Mutations in an antibody Fv against a Rhizobium DUF6894 protein

A tyrosine in a loop was the lone aromatic residue of the modelled binding site on the DUF6894 domain-containing protein from Rhizobium. It lay just beyond a helix that was charged at one end and leucine-rich at the other. All structures and outcomes here were predicted by computer, and none came from an assay.

Target sequence: MPRFYFNILSEAGSLDDWEGTELPDLDAARMEAVRDARALMSSAVLLGYDIASRSVEIRNETGDILLVLPFSEAVKRVG

Starting Fv: VH: QVQLVQSGAEVKKPGSSVKVSCKASGGRSLYHPLSWVRQAPGQGLEYLGEVVMLLDLTNYNKKFKGRVTITADKSTSTAYMELSSLRSEDTAVYYCARLIDNDNSPEDLQAYWGQGTMVTVSS VL: DVVMTQSPLSLPVTLGQPASISCRSSQSLLDSDGDNLLNWFQQRPGQSPRRLIYKGSNRDSGVPDRFSGSGSGTDFTLKISRVEAEDVGVYYCMQSLYLPLTFGQGTKLEIK

Numbering runs sequentially along each chain. Antibody residues are marked heavy or light, and all others belong to the target. Each trial was built on, and compared with, the incumbent, the best design to that point.

Trial 1. Heavy Tyr31→Thr in CDR-H1 was paired with heavy Leu57→Phe in CDR-H2. The tyrosine had hydrogen-bonded to Asp36 and packed against it and Leu40, while the leucine lay against Ala44 and Tyr49. The calculation strongly disfavored the pair. No reliable pose emerged, and the two effects could not be separated.

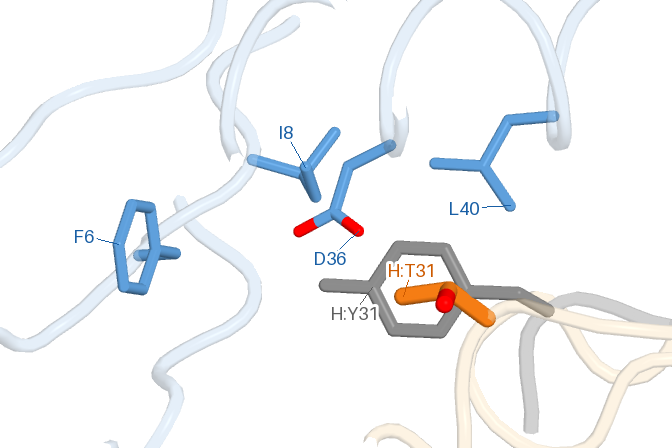
Heavy Tyr31→Thr is shown near Phe6, Ile8, Asp36 and Leu40, with the old side chain gray, the new one orange and target residues blue. In every panel, a dashed line is a polar contact in that particular model; the text goes by what most predictions agree on, which may be fewer bonds.

Trial 2. Heavy Tyr31→Phe removed only the hydroxyl from the ring that contacted Asp36 and Leu40. Predicted affinity was far lower, and the complex could not be modelled with confidence. The hydroxyl's bond to Asp36 probably helped seat the starting design.

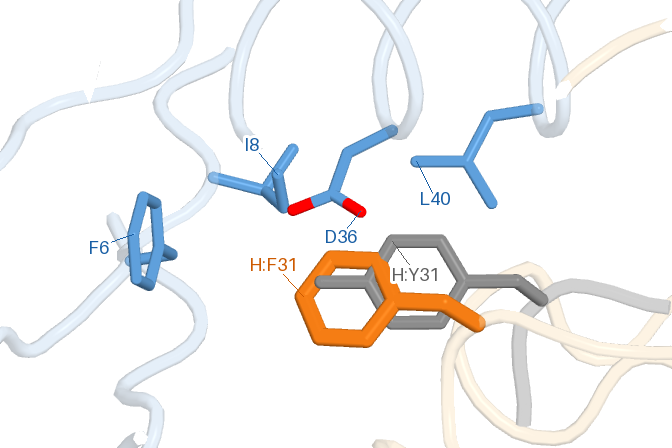
Heavy Tyr31→Phe is shown with Phe6, Ile8, Asp36 and Leu40.

Trial 3. Heavy Glu50→Val and heavy Val52→Leu altered CDR-H2, where the glutamate had rested on Leu47 and the valine had grazed Leu40, Ser43 and Leu47. The pair was strongly favored by the calculation and became the incumbent. Heavy Val50 kept the Leu47 contact, heavy Leu52 packed against Leu40, and hydrogen bonds formed from the heavy Thr58 backbone to Tyr49 and from heavy Asn59 to the Leu47 backbone. Removing a charge from a hydrophobic patch, filling space beside Leu40, or both may have helped.

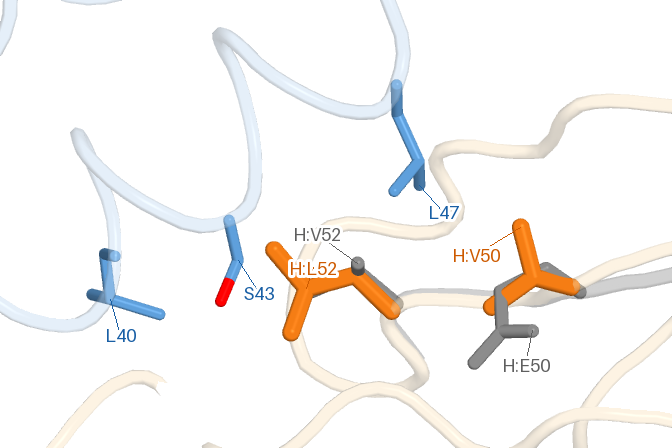
Heavy Glu50→Val and heavy Val52→Leu are shown with Leu40, Ser43 and Leu47.

Trial 4. Heavy Pro33→Leu replaced a CDR-H1 residue lying against Ser43. Predicted affinity was essentially unchanged, and the incumbent stayed. The leucine touched both Ser43 and Leu47, but heavy Val50 left Leu47 and both newly formed hydrogen bonds disappeared, suggesting an even trade.

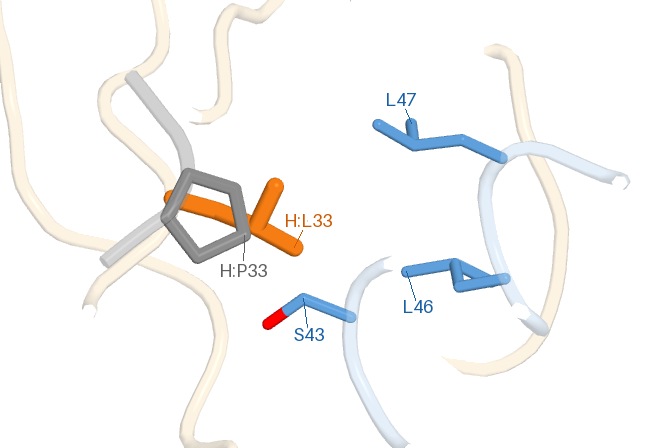
Heavy Pro33→Leu is shown with Ser43, Leu46 and Leu47.

Trial 5. Light Tyr98→Gln changed a CDR-L3 residue that only brushed Leu46. Predicted affinity was higher, and the mutation was carried forward. The glutamine was just as peripheral, and heavy Asp103 lost a salt bridge to Arg35, so the contacts did not explain the gain.

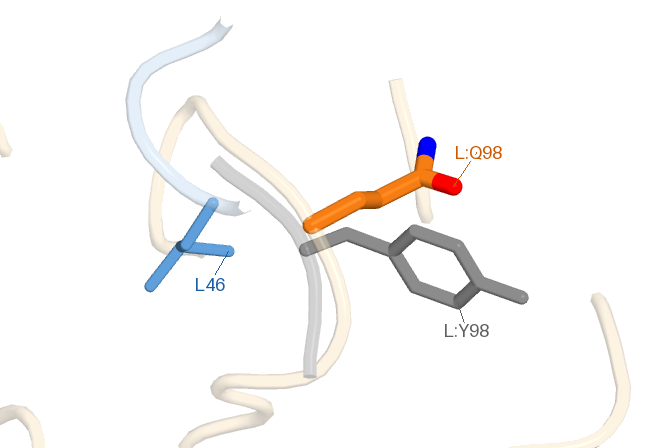
Light Tyr98→Gln is shown beside Leu46.

Trial 6. Light Leu99→Trp enlarged the CDR-L3 side chain resting on Leu46 and Leu47. It was disfavored by the calculation and dropped. The tryptophan merely skimmed Leu46, and heavy Leu57 lost Ala44. The rigid indole was probably too bulky to settle against the leucine pair.

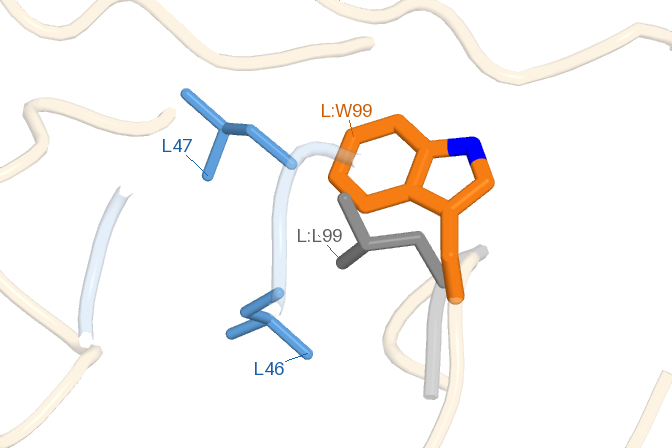
Light Leu99→Trp is shown with Leu46 and Leu47.

Trial 7. Heavy Asn59→Ile replaced the CDR-H2 amide that touched Leu47 and hydrogen-bonded to its backbone. Predicted affinity was much lower than the incumbent's. Isoleucine packed against Leu47 and Tyr49 without that bond, while heavy Leu57 lost Ala44 and light Leu99 lost Leu46. Since trial 4 had shed the bond without net cost, disturbed packing probably contributed.

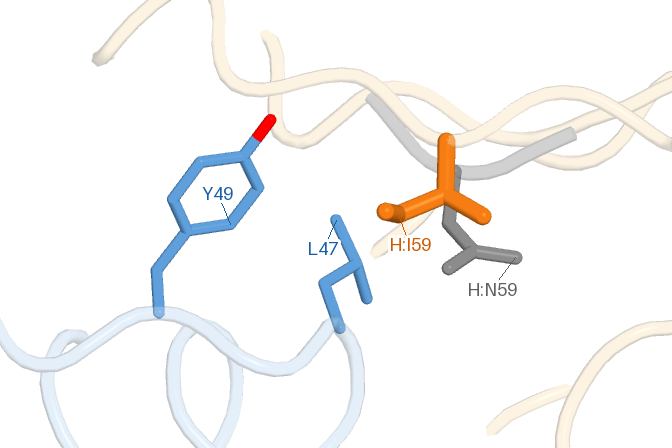
Heavy Asn59→Ile is shown with Leu47 and Tyr49.

Trial 8. Heavy Asn104→Glu put a negative charge at a CDR-H3 position that had contacted Ala39. The calculation was indifferent, and the asparagine was retained. The glutamate made only glancing contact with Arg35 and Ala39, apparently gaining no salt bridge.

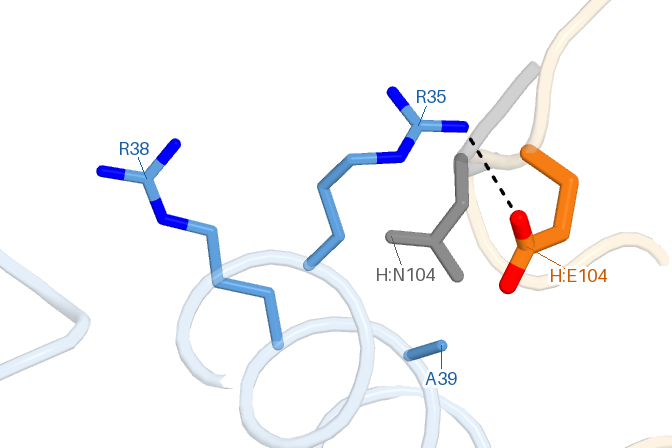
Heavy Asn104→Glu is shown with Arg35, Arg38 and Ala39.

Trial 9. Heavy Leu55→Tyr in CDR-H2 accompanied heavy Asn102→Leu in CDR-H3. The original leucine had contacted Leu40, and the asparagine had touched Ala39 and hydrogen-bonded to Ser43. The combination was heavily disfavored by the calculation. Tyrosine spread across Ile8, Leu40, Ile51 and Arg54, and heavy Leu102 kept Ala39, but the bonds to Ser43 and the Leu47 backbone were lost. Broader packing seemingly could not replace polar contacts, although neither mutation was tested alone.

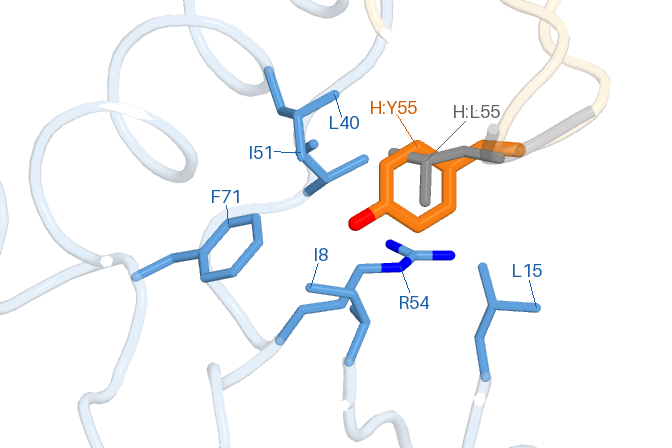
Heavy Leu55→Tyr is shown with Ile8, Leu40, Ile51 and Arg54.

Trial 10. Heavy Leu57→Ile and heavy Ile100→Met exchanged hydrophobic side chains, the first on Ala44 and Tyr49, the second, in CDR-H3, on Leu46. Predicted affinity came out far lower. Methionine still met Leu46, but the new isoleucine traded Ala44 for Leu47, with which heavy Asn59 lost contact. Branching nearer the backbone may have shifted CDR-H2, though the methionine could also have been responsible.

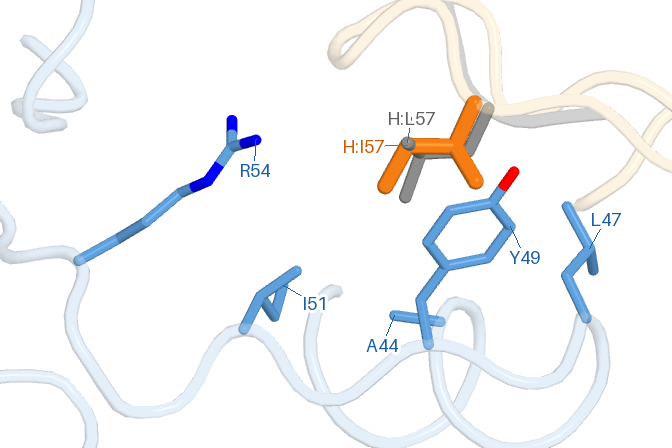
Heavy Leu57→Ile is shown with Ala44, Leu47 and Tyr49.

Trial 11. Heavy Leu55→Met and heavy Asn59→Leu replaced a contact with Leu40 and the amide bonded to the Leu47 backbone, respectively. The calculation disfavored this variant. Methionine left Leu40 for Ile8, Ile51 and Arg54, while heavy Leu59 touched Leu47 with no hydrogen bond. Either loss could account for the decline.

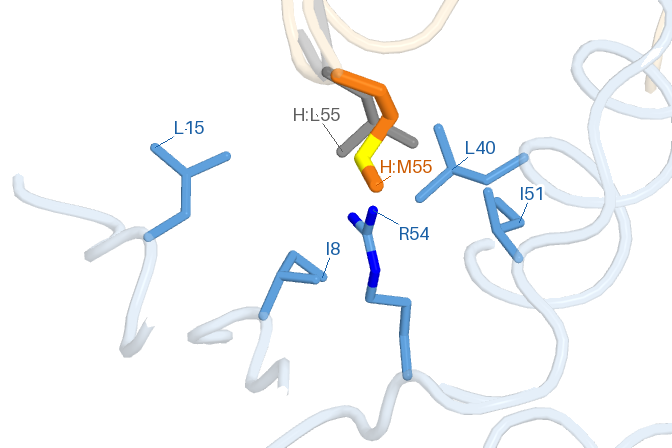
Heavy Leu55→Met is shown with Ile8, Leu40, Ile51 and Arg54.

Trial 12. Heavy Pro33→Ala and heavy Asn102→Phe changed two partners of Ser43: the proline had packed against it, and the asparagine had bonded to it while touching Ala39. The result was lower predicted affinity. Alanine scarcely reached Ser43, phenylalanine only grazed Ser42, and the CDR-H2 hydrogen bonds to Leu47 and Tyr49 vanished. Together, the mutations probably loosened the fit along the helix.

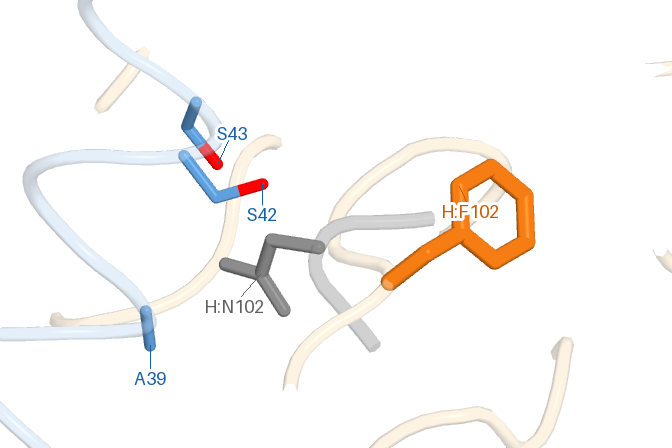
Heavy Asn102→Phe is shown with Ala39, Ser42 and Ser43.

Trial 13. Heavy Leu57→Gly deleted the side chain spanning Ala44 and Tyr49. The calculation strongly disfavored it, leaving the trial 5 design as the incumbent. Glycine hardly reached Leu47 or Tyr49, and heavy Thr58 and heavy Asn59 lost their hydrogen bonds. Lost packing and a more flexible backbone were the likely causes.

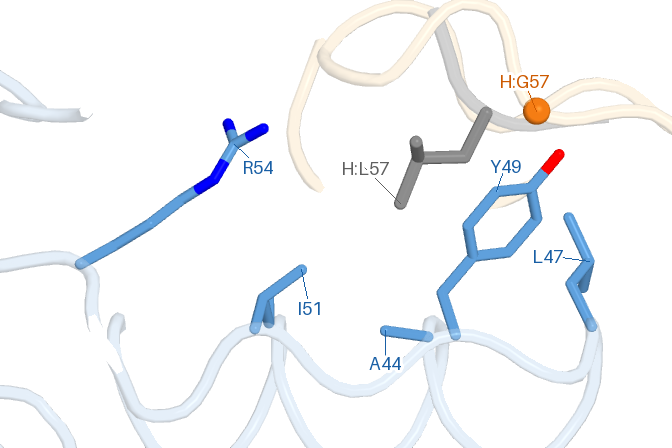
Heavy Leu57→Gly is shown with Ala44, Leu47 and Tyr49.

Trial 14. Heavy Thr58→Val was combined with light Leu99→Val. The threonine had bonded to Tyr49 through its backbone, and the leucine had covered Leu46 and Leu47. Predicted affinity stayed about level, and neither mutation was kept. The backbone bond, which needs no particular side chain, survived. Light Val99 held only Leu46, and heavy Asn59 lost its hydrogen bond, changes that seemed tolerable here.

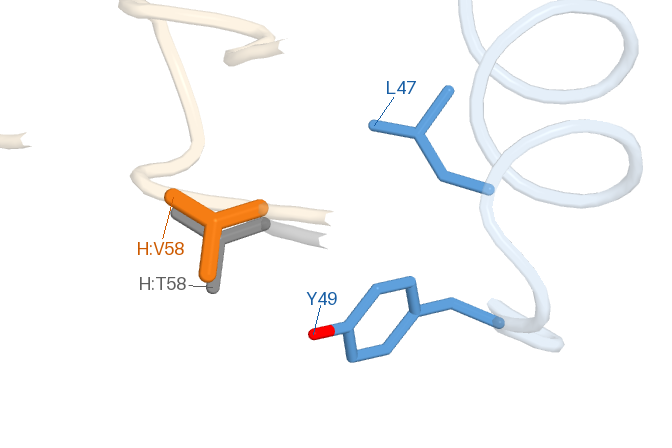
Heavy Thr58→Val is shown with Leu47 and Tyr49.

Trial 15. Heavy Ser105→Tyr enlarged a CDR-H3 residue that had no consistent contact with the target. Favored by the calculation, this variant became the incumbent. The tyrosine packed against Arg35 and Ala39 and hydrogen-bonded to Asp36, while heavy Asn104 gained contacts with Arg35 and Arg38. These additions apparently outweighed changes at heavy Arg28, which lost its salt bridge to Asp36 and approached the like-charged Arg35.

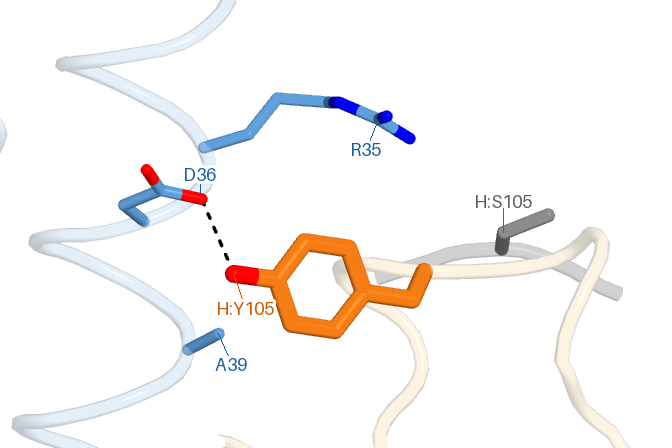
Heavy Ser105→Tyr is shown with Arg35, Asp36 and Ala39.

The best design carried heavy Glu50→Val, heavy Val52→Leu, heavy Ser105→Tyr and light Tyr98→Gln. Its predicted affinity was far higher than that of the starting Fv, and its interface was modelled with confidence.

Final Fv: VH: QVQLVQSGAEVKKPGSSVKVSCKASGGRSLYHPLSWVRQAPGQGLEYLGVVLMLLDLTNYNKKFKGRVTITADKSTSTAYMELSSLRSEDTAVYYCARLIDNDNYPEDLQAYWGQGTMVTVSS VL: DVVMTQSPLSLPVTLGQPASISCRSSQSLLDSDGDNLLNWFQQRPGQSPRRLIYKGSNRDSGVPDRFSGSGSGTDFTLKISRVEAEDVGVYYCMQSLQLPLTFGQGTKLEIK

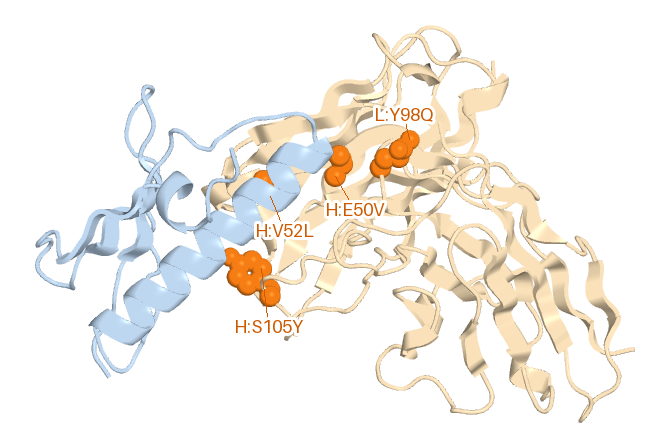
The final complex is shown with the target pale blue, the binder pale orange and the mutated side chains as orange spheres.

Overall, the predictions favored aliphatic side chains over the hydrophobic stretch from Leu40 to Tyr49: heavy Val50 and heavy Leu52 as a pair, leucines at heavy 55 and 57, and a modest side chain such as leucine at light 99. Polar groups were preferred where the helix offered hydrogen-bond partners, with heavy Asn59 at the Leu47 backbone, heavy Tyr105 at Asp36 and, judging only from paired mutations, heavy Asn102 at Ser43. Tyrosine was also preferred at heavy 31, although in the final model it only packed against Leu40, and glutamine at light 98, for no evident structural reason. The calculation argued against removing the heavy Tyr31 hydroxyl, replacing heavy Leu57, making heavy 59 or 102 hydrophobic, and placing tryptophan at light 99.